How does a small protein grip a surface that is mostly charged and polar? The site on this DinB superfamily protein from Chthonomonas consists of helix and loops, with acidic and basic side chains close together and little exposed hydrocarbon. A binder has to make up for the water it displaces there while accommodating charges of both signs.

The target sequence is MPTIQELFAQLVRQEADHLIRHAEATPPDKQIWSPLDKGRTVLDLVQECAYMNGFAAKTLVDRRQPEWSQVEFDRFRAEFNTMEKALARLRTETESLAQAILAFPTEHLNDPVQLPWGVNGTLTVWITIPYWNMCYHLGQVCYVQTLYGDQGYYYGF

The starting design, a 91-residue minibinder, is SIEAVFDRLSPKLKEGFKKVLEKIKEMKKEAEKKGEKLVIDDIIAAPDSKGRLHVSVIFTLIDGDGKEYLANFDIWEEDGKLKIKANRYKR

The binder lays its strands against the target helix bearing Val71, Asp74, Arg75, Arg77 and Ala78, while a binder loop makes a backbone hydrogen bond from Ser49 to target Thr41. Each design edits the baseline, meaning the best design so far. All structures and effects on binding here are computed, resting on a prediction model's assessment of the interface, and none is measured.

What happens when the binder takes Ala45Gly and Ile58Leu together?

Computed binding goes down sharply, and the start remains the baseline. Ala45, on the first strand, only grazes target Ala78, whereas Ile58, on the second, rests against target Val71 and Arg75. The edited binder cannot be placed reliably, so there are no new contacts to compare. Glycine may loosen the strand, or leucine's different branching may spoil the fit.

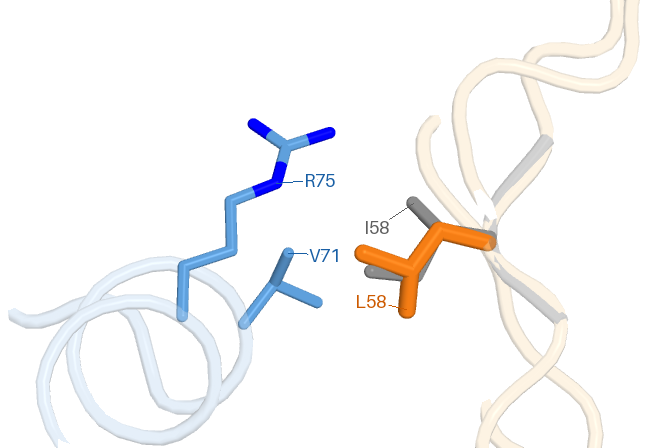
Ile58Leu is laid onto the earlier pose beside target Val71 and Arg75, with the old side chain gray, the new one orange and target residues blue. These views use one predicted model apiece and draw its polar contacts as dashes; the discussion ignores those that don't recur across predictions.

How does the pair Ala45Glu and Asp74Asn fare?

It is predicted to improve binding, and both edits enter the baseline. Glu45 stays at the fringe of target Ala78. On the binder's third strand, Asp74 has no steady partner, but Asn74 hydrogen-bonds to the target's own Asp74. Replacing an acid with a hydrogen-bond donor near another acid is a plausible gain, though neither edit is tested alone.

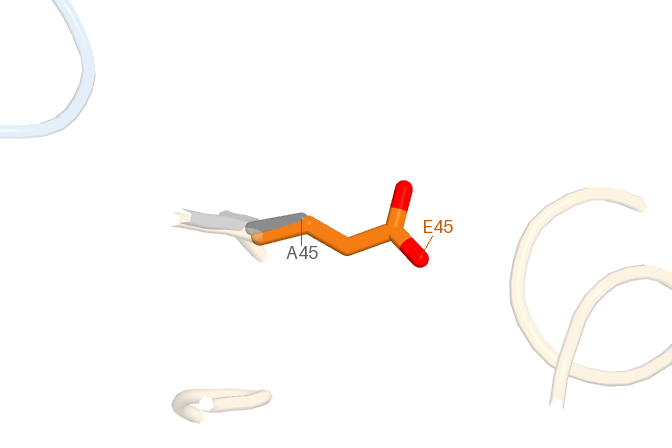
Ala45Glu is shown with no target residue near enough to draw.

What does Glu45Ile do on its own?

This design is predicted to bind much worse, so Glu45 stays. Either side chain merely brushes target Ala78, and the direct contacts do not explain the drop. Elsewhere, a backbone hydrogen bond appears between binder Asp48 and target Arg77, but Asn74 loses its bond to target Asp74 and Tyr89 leaves target Ser69. The effect may therefore be indirect.

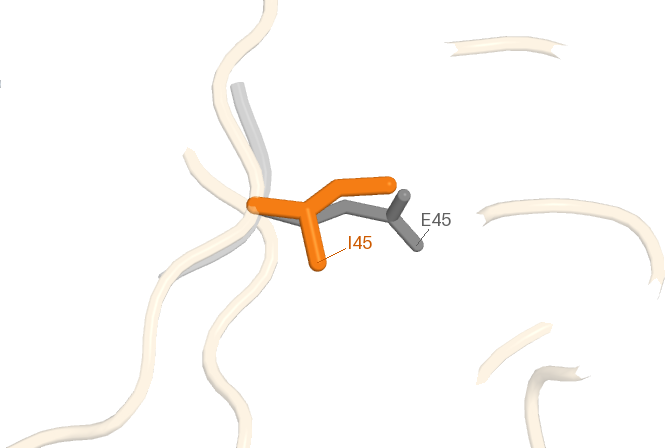
Glu45Ile appears alone, as no target residue lies close enough to include.

And if the first strand carries Ile44Phe and Asp48Asn?

The pair is expected to hurt and is dropped. Ile44 lies against target Arg75, whereas Phe44 meets target Ala78 instead. Binder residue 48 hardly reaches target Arg77 in either form. Losing the packing on Arg75 may be the cost, even though binder Arg52 gains a hydrogen bond to the backbone of target Asp37.

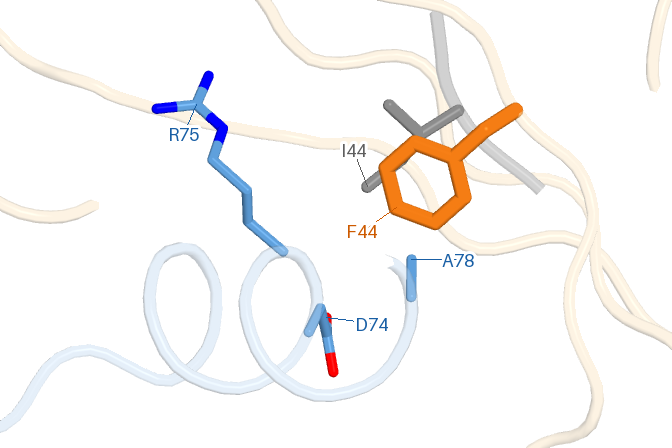
Ile44Phe is shown with target Asp74, Arg75 and Ala78.

What follows from Tyr89Phe and Lys90Leu on the fourth strand?

Computed binding goes down, leaving the baseline unchanged. Tyr89 contacts target Glu67, Trp68 and Ser69, and Phe89 extends that patch to Gln70 and Val71. Binder residue 90 remains at the edge of target Glu67. Wider contact is not enough here, perhaps because both edits remove polar groups beside a largely polar stretch.

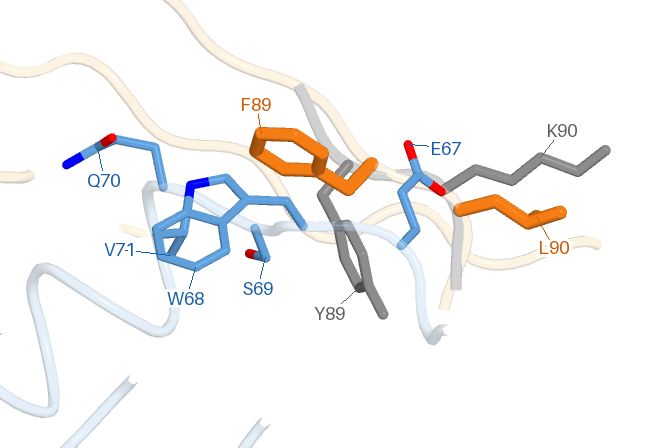
Tyr89Phe and Lys90Leu are shown with target Glu67, Trp68, Ser69, Gln70 and Val71.

How about Leu70Ile with Lys90Glu?

Together they are predicted to impair binding, and neither is kept. Leu70, on the third strand, touches target Val71 and Glu72, but Ile70 retains only Val71. Glu90 brings an acid toward target Glu67, although contact remains marginal. Either reduced packing or charge repulsion could contribute.

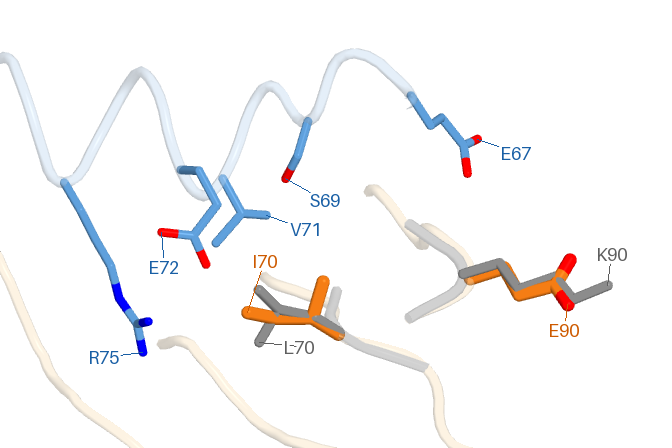
Leu70Ile and Lys90Glu appear with target Glu67, Ser69, Val71, Glu72 and Arg75.

What is the effect of Lys90Arg alone?

It is expected to hurt, so lysine stays. Both side chains are positive and scarcely meet target Glu67, and binder Ile44 even gains contact with target Asp74. The contacts leave this result unexplained, but keeping the charge evidently does not suffice.

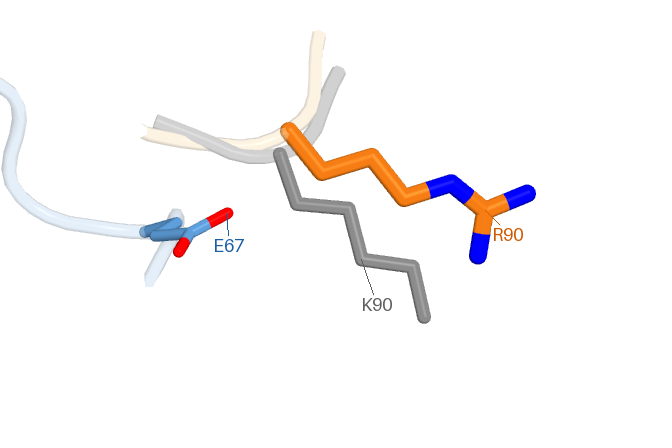
Lys90Arg is shown near target Glu67.

Where do Asp41Glu and Pro47Ala lead?

Computed binding goes up, and both first-strand edits are carried forward. Asp41 hardly reaches target Arg75, while glutamate, longer by a methylene group, forms a salt bridge with it. Binder residue 47 stays peripheral to target Arg77, though removing proline restores a backbone NH and may favor the strand. Ile44 gains contact with target Asp74 as Asn74 loses its bond there. The salt bridge is an appealing explanation, but the credit cannot be divided.

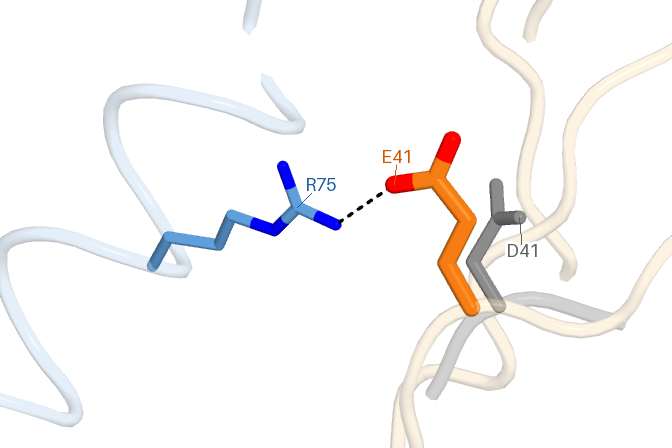
Asp41Glu is shown with target Arg75.

What comes of Ala46Phe?

The design is predicted to bind better and becomes the baseline. Ala46, on the first strand, sits against target Arg77 and Ala78, and Phe46 keeps both while reaching target Asp74. The ring probably covers more of the helix, since even charged residues offer hydrocarbon stems for packing.

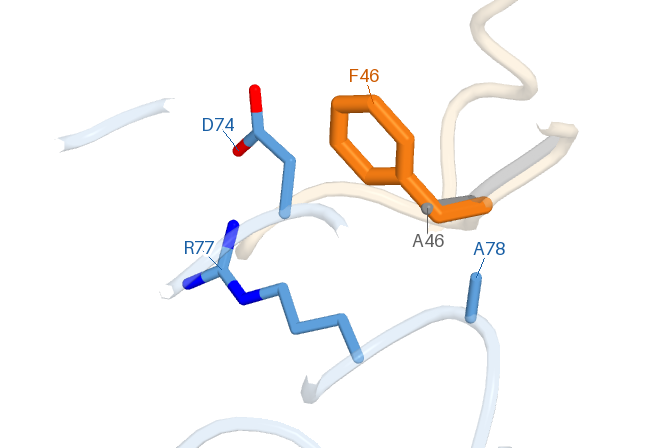
Ala46Phe is shown with target Asp74, Arg77 and Ala78.

How does the same position respond to Phe46Lys?

Computed binding goes down steeply, and Phe46 is retained. Lysine meets the same target residues and forms a salt bridge with Asp74, but its charge also lands near target Arg77. Binder Asn72 gains a hydrogen bond to target Asp74, while Glu41 loses its bridge to target Arg75 and Tyr89 leaves target Val71. Repulsion and these losses seem to outweigh the new bonds.

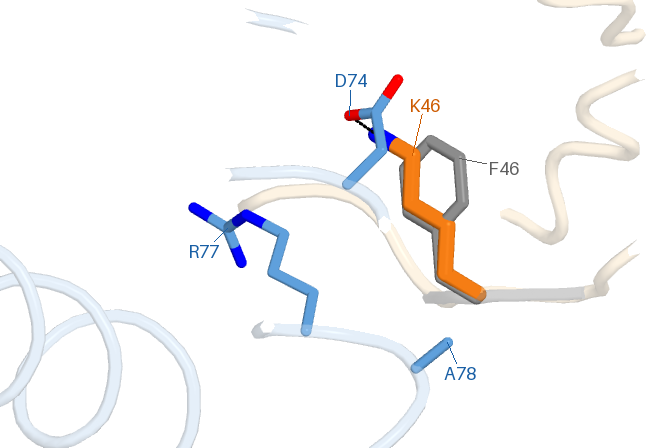
Phe46Lys appears beside target Asp74, Arg77 and Ala78.

What if Asp42Met is combined with Asn72Gly?

The combination is predicted to impair binding severely and is discarded. In the baseline, first-strand Asp42 only skims target Arg75, and third-strand Asn72 rests on target Val71. No dependable arrangement of the edited complex emerges. Glycine removes a contacting side chain and may weaken the sheet, but losing the acid near Arg75 could also matter.

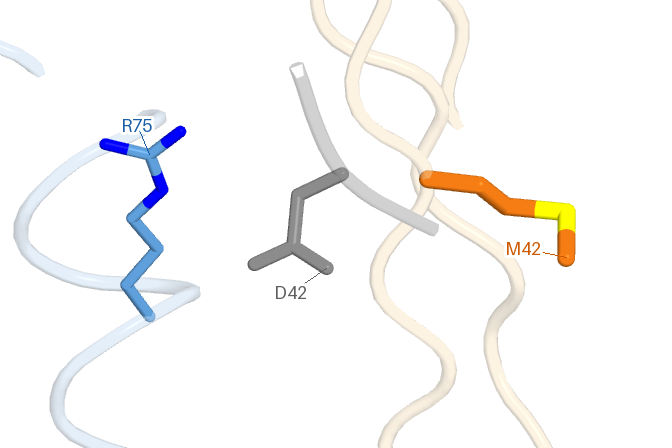
Asp42Met is laid onto the earlier pose beside target Arg75.

What does Tyr89Gln change?

It is expected to help, and Gln89 joins the baseline. Tyrosine at this stage lies against target Gln70 and Val71, whereas glutamine nestles against target Ser69 and hydrogen-bonds to it. A flexible amide appears to suit this polar loop better than an aromatic ring, which also fits the earlier Phe89 design.

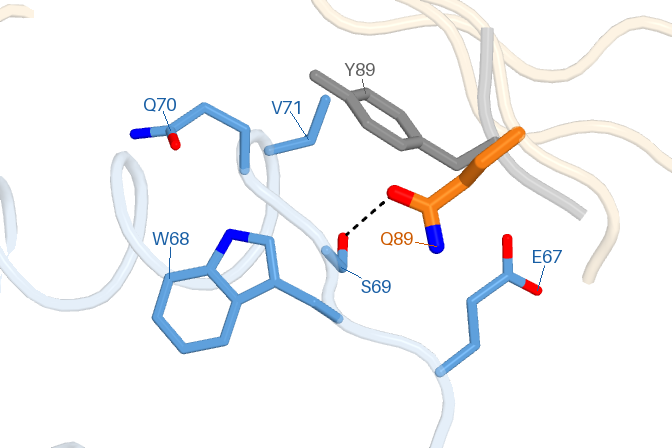
Tyr89Gln is shown with target Glu67, Trp68, Ser69, Gln70 and Val71.

How do Phe46Leu and Ile58Val perform together?

This design is predicted to bind worse, so the baseline holds. Leu46 keeps the ring's target partners, but the shorter Val58 nearly loses touch with target Val71 and Arg75, and Ile44 leaves target Asp74. Thinner packing may be responsible, despite new hydrogen bonds from binder Asn72 and Asn74 to target Asp74.

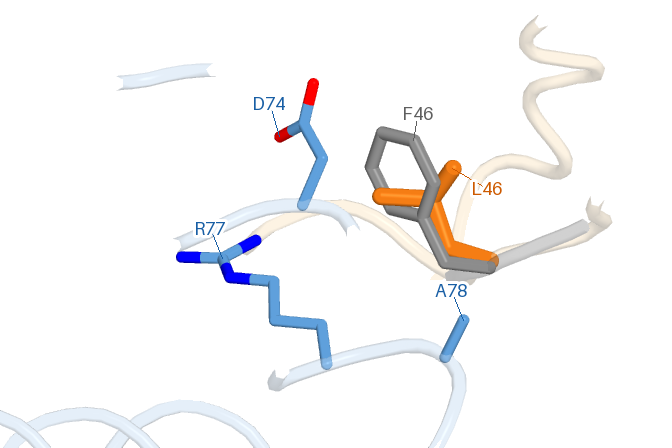
Phe46Leu is shown with target Asp74, Arg77 and Ala78.

What about Phe46Trp?

Computed binding goes down, and the edit is set aside. Tryptophan contacts target Asp74, Arg77 and Ala78 as phenylalanine does, but the salt bridge from Glu41 to target Arg75 disappears. The larger ring may shift how the strand sits without finding a new partner.

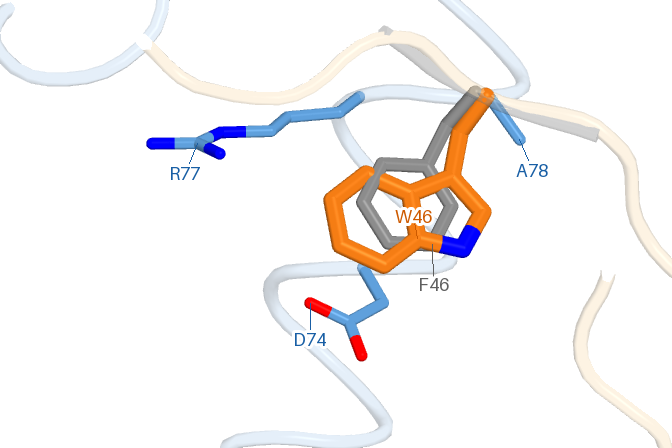
Phe46Trp appears with target Asp74, Arg77 and Ala78.

What results from Phe46Val with Lys50Arg?

The pair is predicted to impair binding and is not adopted. Val46 retains the same target neighbors, and Arg50, in the binder loop, leans on target Lys38 as lysine does. Binder Asn87 gains contact with target Gln70, but Ile44 loses target Asp74 and Ala78. Valine may support the neighboring packing less well, although Arg50 cannot be excluded as the cause.

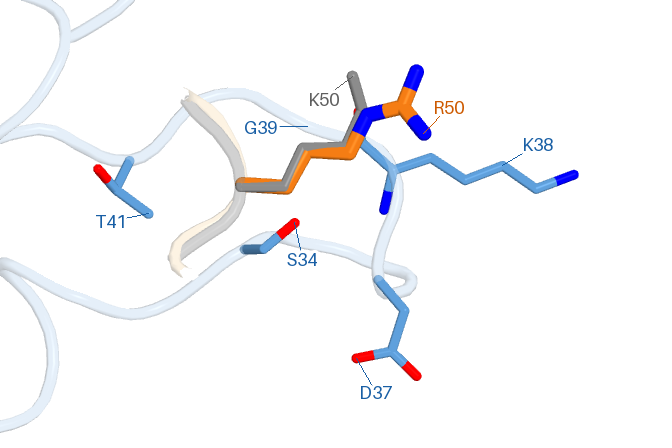
Lys50Arg is shown with target Ser34, Asp37, Lys38, Gly39 and Thr41.

Which design comes out best overall?

It is the one carrying Asp41Glu, Ala45Glu, Ala46Phe, Pro47Ala, Asp74Asn and Tyr89Gln. It is predicted to bind far better than the start, and its interface is modelled with confidence.

Its sequence is SIEAVFDRLSPKLKEGFKKVLEKIKEMKKEAEKKGEKLVIEDIIEFADSKGRLHVSVIFTLIDGDGKEYLANFNIWEEDGKLKIKANRQKR

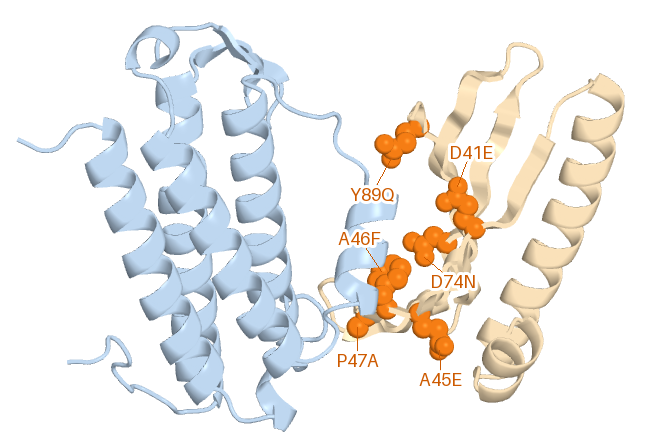
The whole final complex is shown with the target pale blue, the binder pale orange and the side chains that differ from the start as orange spheres.

So what does this target want from a binder?

The predictions favor a sheet with well-fitted hydrophobic side chains against the target helix. Binder Ile44 and Phe46 together cover target Asp74, Arg75, Arg77 and Ala78, while binder Ile58 and Leu70, joined by Asn72, meet target Val71. Phenylalanine is the preferred residue among those tried at position 46. Around this core, the favored design has a long acid at 41 for target Arg75, an amide at 89 for target Ser69, and a loop that pairs Ser49 with the backbone of target Thr41 and rests Lys50 on target Lys38.

The predictions argue against a positive charge or an oversized ring at binder position 46, and for keeping Glu45 and Lys90 despite their slight contacts. More tentatively, because those edits come in pairs, they also disfavor glycine in the contacting strands and replacements for binder Ile44, Ile58 or Leu70.